User: The target is an ABM domain-containing protein from an Alphaproteobacteria bacterium: MKGVFAIIVKFTLKPGMADAFRPLILENAAASVRDEPTCRQFQVLNDEQSSEVIFLYEVYDDAAALEAHRETPHFKKFIETANEMIAEREIQRCTLMHS

The starting binder is a nanobody: QVQLVETGGGLVQAGGSLRLSCAASGRTFSLYTMAWFRQAPGTEREFVALINGDGRTEYADSVKGRFVISRDNDKNMAYLQMNSLKSEDTAIYYCGASFWSNLRNGNSEKSYEYWGQGTQVTVSS

This is the structural model for those sequences.
């Protein structure tokens, strides 16, 4: 079986952007699980020590499902607005080995 | 859906020039930040240059004044003009792409979603 695909994303927000960013990422997360048959999970995590550090744990059927996610109206709406709020971003691509 | 293909690598004498091209497939190329990284044997990928969707550029100190990054949004192309080449420029050059612009860590490979397969540049003395 080709492994189930996951990514881990770290956002470091620009100072003061946490309150504005939160509803955007939460709506994108909710829409992804609700509207994308191939999105299995979309967890949004706030660092315990900084409101401006957000982690995402996203799980998809495969890498093609992630590409489909990136074409959705909800993803495009999110990135269009959120781009100006982000100071740093890291992405790690993973194979899910156990759930 | 974004695929990146590098071309233009080869063998060149020190002091010479090469122009690398990165062809991108997919829609919304004009929104992407494009970057070049390079990797010599036994090293990690090293940032070379980036160009944001709005045309803003950044360069590694080791290449400033010698390399010029550019883009043609109508042709979905990014370019790296490499002049005054030195032996230490020998590496595999990779094109990378990111949805995000003006990131403070834009010189980190971890900020890029898509990568090409690379093109070899060899600078001989």
């Amino acid at each position: 079986m080709k492994g189930v695909f996951a990514i881990i994303v770290k956002f470091t927000l620009k100072p003061g952007m946490a309150d504005a960013f939160r509803p955007l990422i939460l709506e994108n997360a909710a829409a992804s699980v609700r509207d994308e048959p191939t999105c299995r999970q979309f967890q949004v995590l706030n660092d315990e020590q900084s409101s401006e550090v957000i982690f995402l744990y996203e799980v998809y059927d495969d890498a093609a499902a992630l590409e489909a996610h990136r074409e959705t109206p909800h993803f495009k709406k999110f990135i269009e607005t959120a781009n100006e709020m982000i100071a740093e971003r890291e992405i790690q691509r993973c194979t899910l080995m156990h759930s | 859906q974004v695929q990146l293909v590098e071309t233009g690598g080869g063998l060149v004498q020190a002091g010479g020039s090469l122009r690398l091209s990165c062809a991108a497939s997919g829609r919304t190329f004009s929104l992407y930040t494009m970057a070049w990284f390079r990797q010599a044997p036994g090293t990690e990928r090293e940032f070379v240059a980036l160009i944001n969707g709005d045309g803003r550029t950044e360069y590694a100190d080791s290449v400033k004044g010698r390399f010029v990054i550019s883009r043609d949004n109508d042709k979905n192309m990014a370019y790296l003009q490499m002049n005054s080449l030195k032996s230490e420029d020998t590496a595999i050059y990779y094109c990378g792409a990111s949805f995000w612009s003006n990131l403070r860590n834009g010189n980190s490979e971890k900020s890029y979603e898509y990568w090409g397969q690379g093109t070899q540049v060899t600078v001989s003395s």

Where do they meet?

Model: All structures and outcomes here are computed, not measured, and real binding may differ. Numbering is sequential along each chain, not by an antibody scheme.

The site spans target helices, including Glu67, Arg70, Phe75, Ile79 and Asn83, and a strand bearing Ala87 to Ile91. The binder's CDR3 loop makes most contacts. Each mutant edits the incumbent, the best binder so far, and is compared with it.

User: Is combining Phe99 to Lys, Leu103 to Ser and Tyr112 to Phe likely to harm binding?

Model: Yes, likely very harmful, with no reliable pose. Phe99 originally rests against target Arg70, Phe75 and Ile79, Leu103 against target Ile86 and Glu88, while Tyr112 grazes target Ile91. Lost hydrophobic packing is plausible, but no single edit can be blamed.

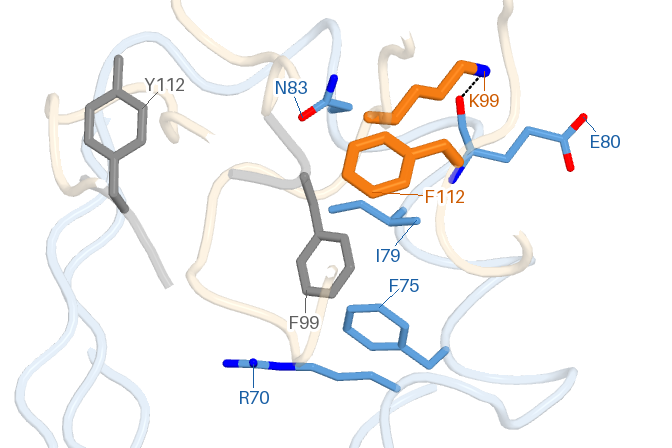
Phe99 to Lys and Tyr112 to Phe appear with target Arg70, Phe75 and Ile79 (old side chains gray, new orange, target blue). Here and below, any dashes link polar atoms that lie close in one sampled model; the description keeps to bonds found in a majority of the models.

User: Claim: the Tyr114 to Lys mutant and the incumbent bind about equally. True or false?

Model: False; predicted binding is far worse. Tyr114 packs against and hydrogen-bonds to target Glu67 and Arg70. Lysine yields no dependable pose, perhaps because it removes the ring and brings positive charge near that arginine.

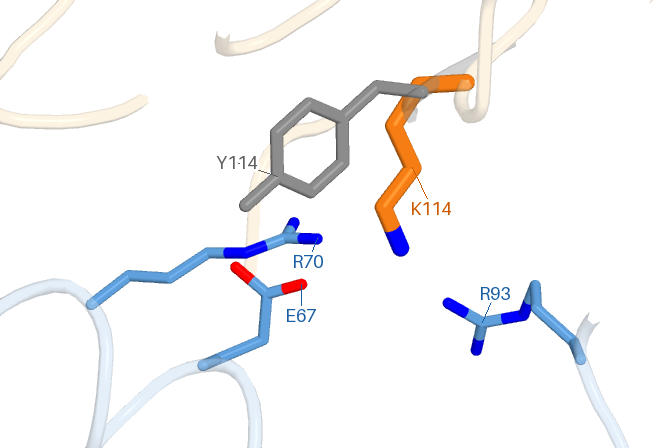
Tyr114 to Lys is shown with target Glu67, Arg70 and Arg93.

User: Summarise the binding consequence of Lys110 to Val.

Model: Reduced binding is predicted. Lys110 lies against target Glu90 and pairs backbones with target Ile91; valine holds no stable contact. The pose shifts, gaining bonds to target Arg70 and Arg89 but losing contacts at Ala82, Asn83 and Ile86. A short, branched side chain may support the backbone pairing poorly.

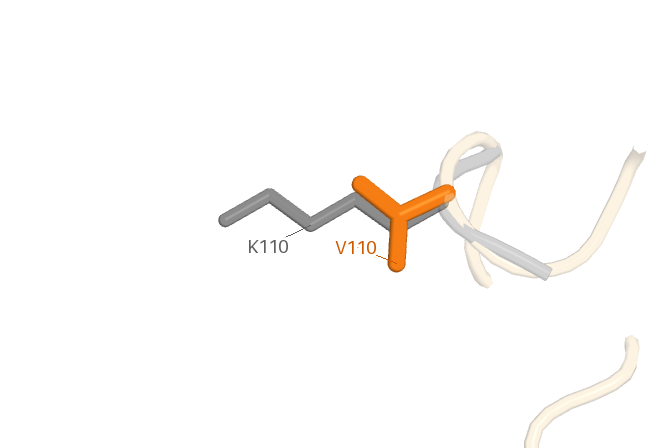
Lys110 to Val is shown with the old binder overlaid on the new pose.

User: Where does Asn105 to Glu stand relative to the incumbent?

Model: Far behind in predicted binding. Asn105 packs against target Glu88 and hydrogen-bonds to the target's Arg89 backbone. Glutamate's side chain cannot donate a hydrogen bond and may repel Glu88, which could explain why no clear pose emerges.

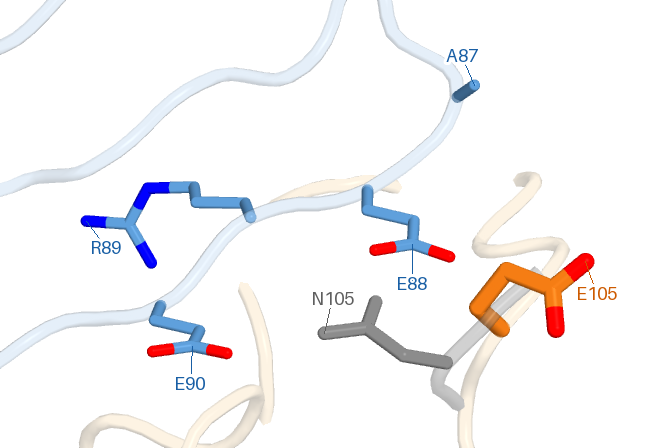
Asn105 to Glu is overlaid on the earlier pose with target Glu88 and Arg89.

User: Is Lys110 to Ile with Ser111 to Asp and Tyr114 to Asp a downgrade?

Model: Yes, a large predicted downgrade, with the pose uncertain. Ser111 only brushes target Arg89, but Lys110 and Tyr114 hold the target's strand and helix respectively. Disturbing both anchors may be the cost.

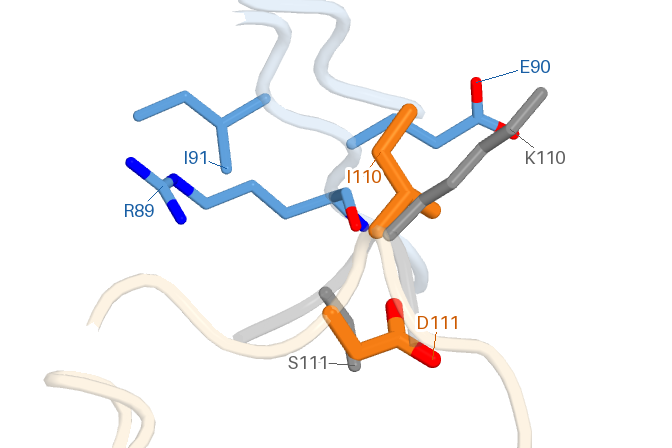
Lys110 to Ile and Ser111 to Asp are overlaid on the earlier pose with target Arg89, Glu90 and Ile91.

User: Is combining Phe99 to Glu, Leu103 to Trp and Glu113 to Trp likely to hurt?

Model: Yes, predicted binding falls sharply, leaving no trustworthy pose. The edits replace Phe99's ring with a charge, enlarge the residue against target Ile86, and remove Glu113's salt bridge to target Arg89. Their effects cannot be separated.

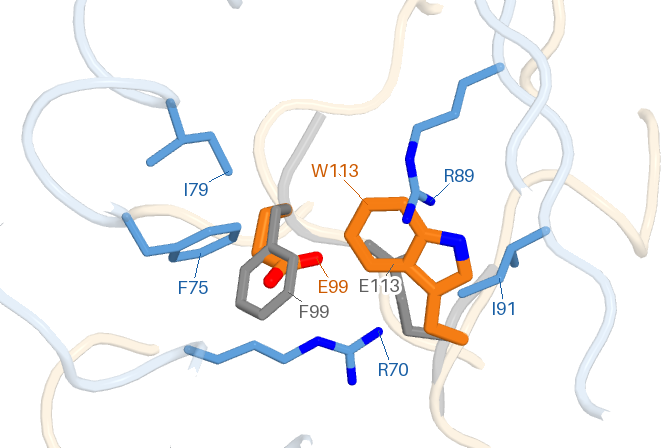
Phe99 to Glu and Glu113 to Trp are overlaid on the earlier pose with target Arg70, Phe75 and Arg89.

User: Claim: Glu113 to Trp alone leaves binding about equal. True or false?

Model: False; modelled binding is far worse, without a reliable pose. Glu113 lies against target Arg70, Arg89 and Ile91. Bulky, neutral tryptophan probably suits this positively charged patch poorly.

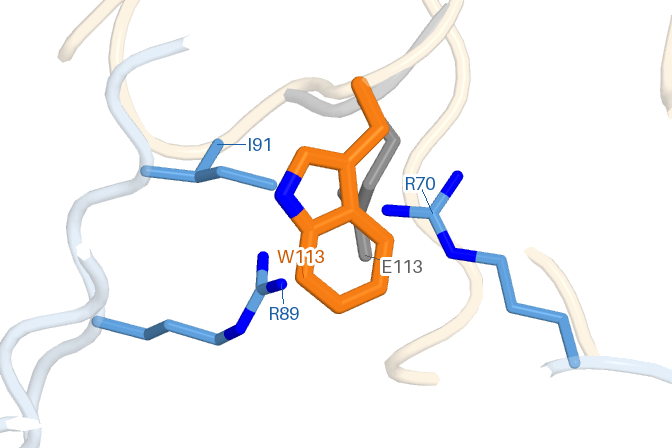
Glu113 to Trp is overlaid on the earlier pose with target Arg70, Arg89 and Ile91.

User: Summarise the consequence of Leu103 to Pro.

Model: Greatly reduced binding is expected, and no convincing pose forms. Proline may sacrifice leucine's packing against target Ile86 and Glu88 while constraining the loop's backbone.

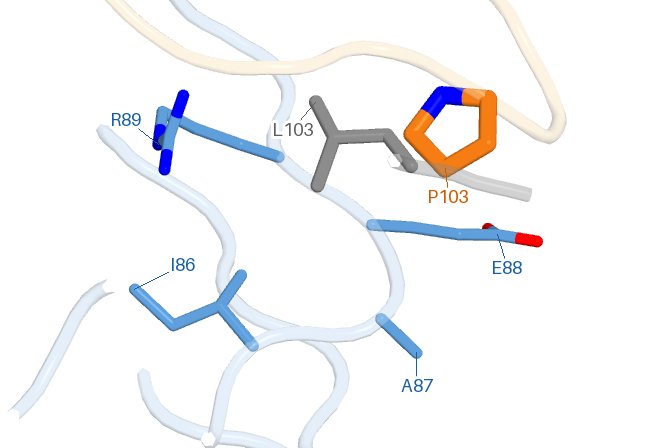
Leu103 to Pro is shown with target Ile86 and Glu88.

User: Where does Leu103 to Tyr stand?

Model: Far ahead in predicted binding, so it becomes the incumbent. Tyrosine keeps leucine's contacts with target Ile86 and Glu88, adds packing against Asn83 and Arg89, and hydrogen-bonds to Asn83. A ring with a polar tip seems to suit this partly hydrophobic, partly polar surface.

Elsewhere, binder Tyr32 gains a hydrogen bond to target Glu67, and binder Ser98 and Phe99 bond to target Arg89. Binder Trp100 loses packing against target Phe11, Phe78 and Ala82.

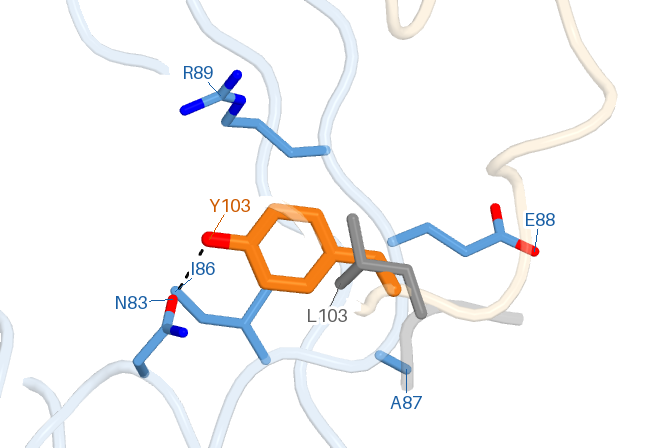
Leu103 to Tyr is shown with target Asn83, Ile86, Glu88 and Arg89.

User: Is Arg27 to Met with Trp100 to Lys and Arg104 to Ala a downgrade?

Model: No, a predicted upgrade, and all three carry forward. Residue 27 goes from grazing target Glu71 to grazing Glu67. Lys100 preserves tryptophan's packing against target Ile79 and backbone bond to Asn83. Ala104 gives up packing and a salt bridge to target Glu88 but still pairs backbones with Ala87.

Binder Val2, Thr28 and Tyr32 gain contacts with target Glu67, Glu71 and Arg70 respectively. This wider hold on the helix may explain the gain, though no edit is isolated.

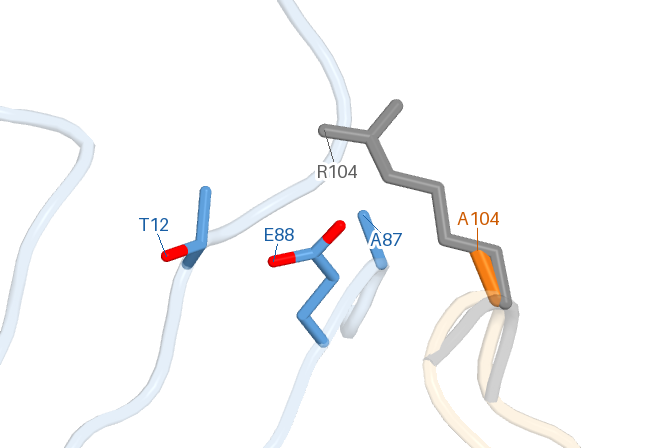
Arg104 to Ala is shown with target Ala87 and Glu88.

User: Is combining Gly53 to Tyr, Ser108 to Asn and Ser111 to Ala likely to be harmful?

Model: No, it is predicted to be neutral, so the incumbent stays. Tyr53 and Asn108 newly brush target Asn83 and Glu90 respectively, while Ala111, like serine, skims target Arg89 and Ile91. Binder Glu113 no longer sits near the like-charged target Glu67, without evident net benefit.

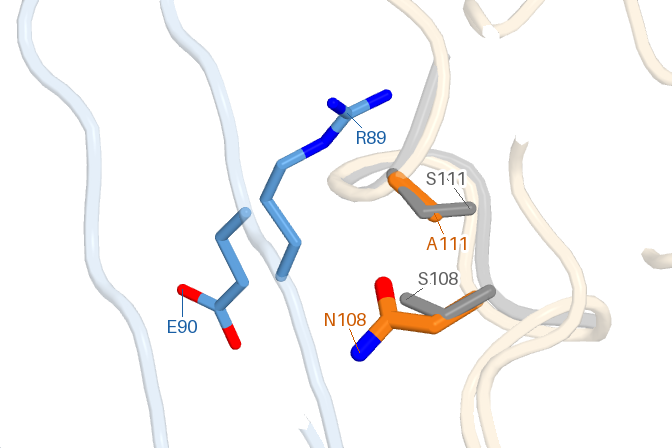
Ser111 to Ala and Ser108 to Asn appear with target Arg89 and Glu90.

User: Claim: Gly53 to Tyr with Asp54 to Gly and Ser108 to Asn roughly matches the incumbent. True or false?

Model: False; it is predicted to bind better and takes over. Tyr53 and Asn108 again make glancing contacts, and residue 54 has no stable contact before or after. Binder Ser111 gains a backbone hydrogen bond to target Arg89 as Phe99 loses one. Binder Tyr114 trades a bond to target Arg93 for packing against target Glu67, from which binder Glu113 again separates.

Compared with the previous mutant, either adding Gly54 or keeping Ser111 could be responsible.

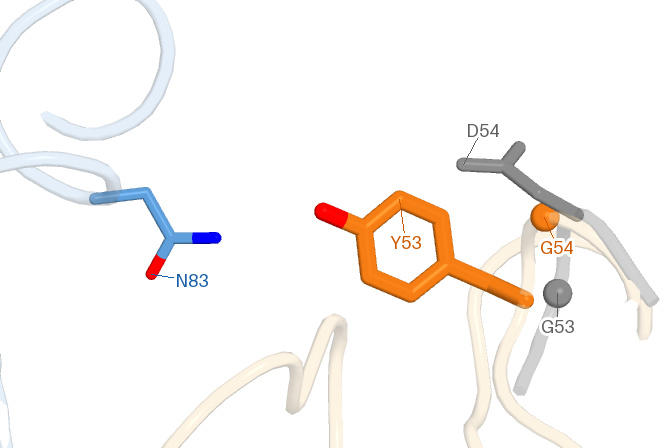
Gly53 to Tyr and Asp54 to Gly appear with target Asn83.

User: Summarise the consequence of Ser111 to Tyr with Tyr112 to Phe and Tyr114 to Ser.

Model: Much weaker predicted binding, with no settled pose. Tyr112 only skims target Ile91. Losing Tyr114's ring against target Glu67 and Arg93 may matter more, as may crowding where Ser111 bonds to target Arg89.

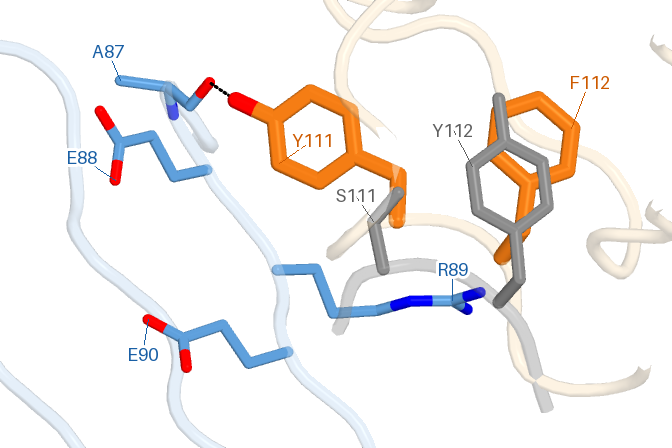
Ser111 to Tyr and Tyr112 to Phe appear with target Glu88, Arg89 and Glu90.

User: Where does Phe99 to Leu stand?

Model: Far behind in the predictions, and its placement is unreliable. Phe99 rests against target Arg70 and Phe75. Leucine is hydrophobic too, so the flat aromatic ring itself probably matters.

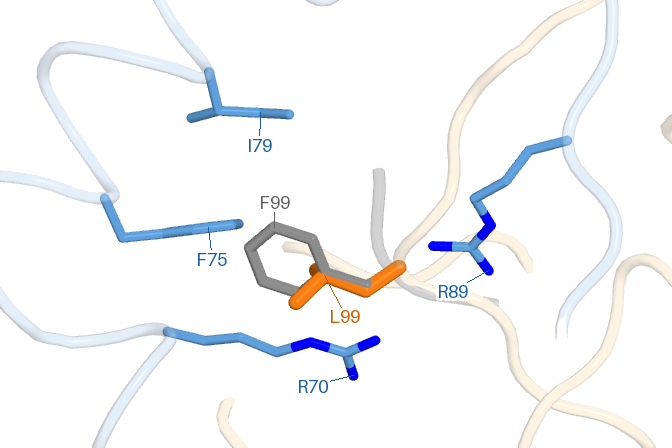
Phe99 to Leu is overlaid on the earlier pose with target Arg70 and Phe75.

User: Should Glu113 to Ser count as a downgrade?

Model: Yes, a steep predicted downgrade, lacking a dependable pose. Glu113 now forms salt bridges with target Arg70 and Arg89. Since small serine and large tryptophan both fare badly, lost charge is the likeliest shared cause.

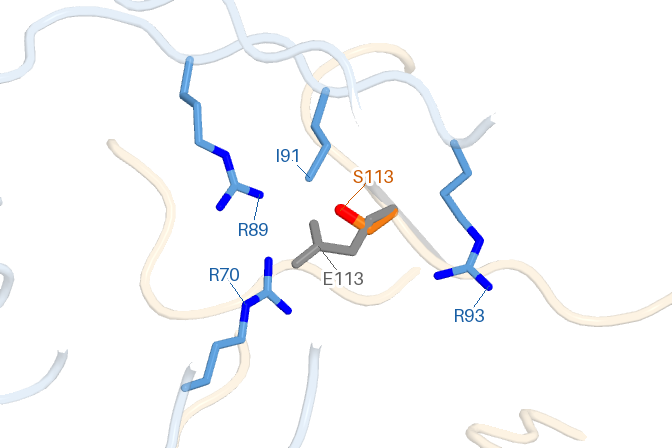
Glu113 to Ser is overlaid on the earlier pose with target Arg70 and Arg89.

User: Is combining Ser98 to Ala, Phe99 to Trp and Tyr103 to His likely to hurt?

Model: Yes, severe harm is predicted, with the pose unresolved. Alanine lacks Ser98's hydroxyl for bonding to target Arg89, tryptophan may crowd target Arg70 and Phe75, and histidine may not reach target Asn83. Any could contribute.

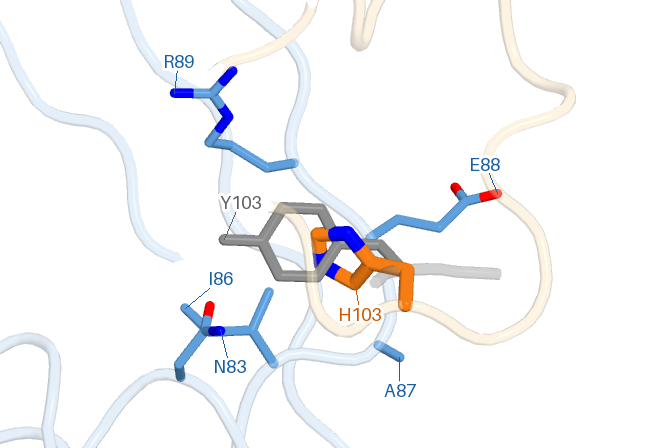
Tyr103 to His is shown with target Asn83, Ile86 and Arg89.

User: Claim: Ser98 to Asn leaves binding about equal. True or false?

Model: False; computed binding is far worse, although asparagine still hydrogen-bonds to target Arg89. Binder Ser111 loses its bond to that arginine, binder Tyr114 swaps packing against target Glu67 for a bond to Arg93, and binder Glu113 nears Glu67 again. These shifts do not clearly explain so large a drop.

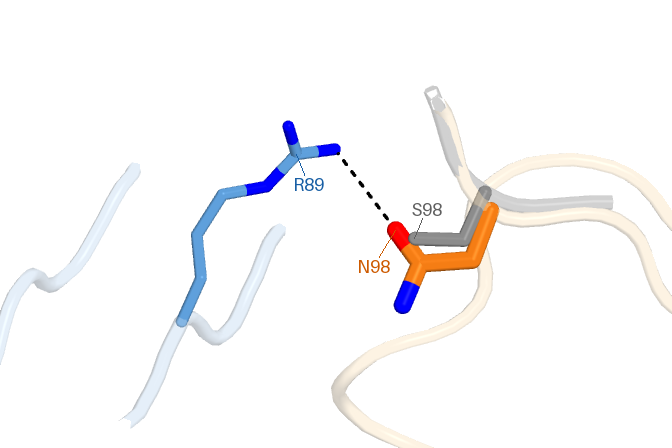
Ser98 to Asn is shown with target Arg89.

User: Which design is best overall, and what does this target want?

Model: The best carries Arg27 to Met, Gly53 to Tyr, Asp54 to Gly, Trp100 to Lys, Leu103 to Tyr, Arg104 to Ala and Ser108 to Asn. It has a confidently modelled interface and far better predicted binding than the start: QVQLVETGGGLVQAGGSLRLSCAASGMTFSLYTMAWFRQAPGTEREFVALINYGGRTEYADSVKGRFVISRDNDKNMAYLQMNSLKSEDTAIYYCGASFKSNYANGNNEKSYEYWGQGTQVTVSS

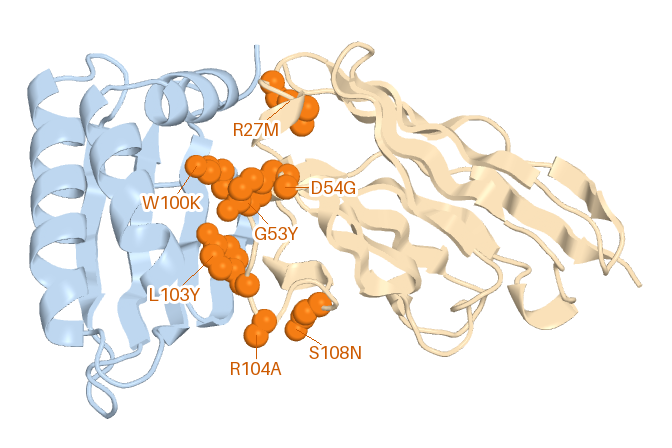
The final complex shows the target pale blue, the binder pale orange and changed side chains as orange spheres.

The predictions favor a binder with phenylalanine at 99 against target Arg70 and Phe75, tyrosine at 103 reaching target Asn83, glutamate at 113 bridging target Arg70 and Arg89, and tyrosine at 114 against target Glu67. Along the target's strand, they favor small Ser98, neutral Asn105 and long Lys110, with backbone bonds from binder positions 104, 110 and 111. Binder Thr28 and Tyr32 add hydrogen bonds to the helix, while the original side chains at 100 and 104 appear replaceable.

They disfavor asparagine at 98, leucine at 99, proline at 103, glutamate at 105, valine at 110, lysine at 114 and losing the negative charge at 113.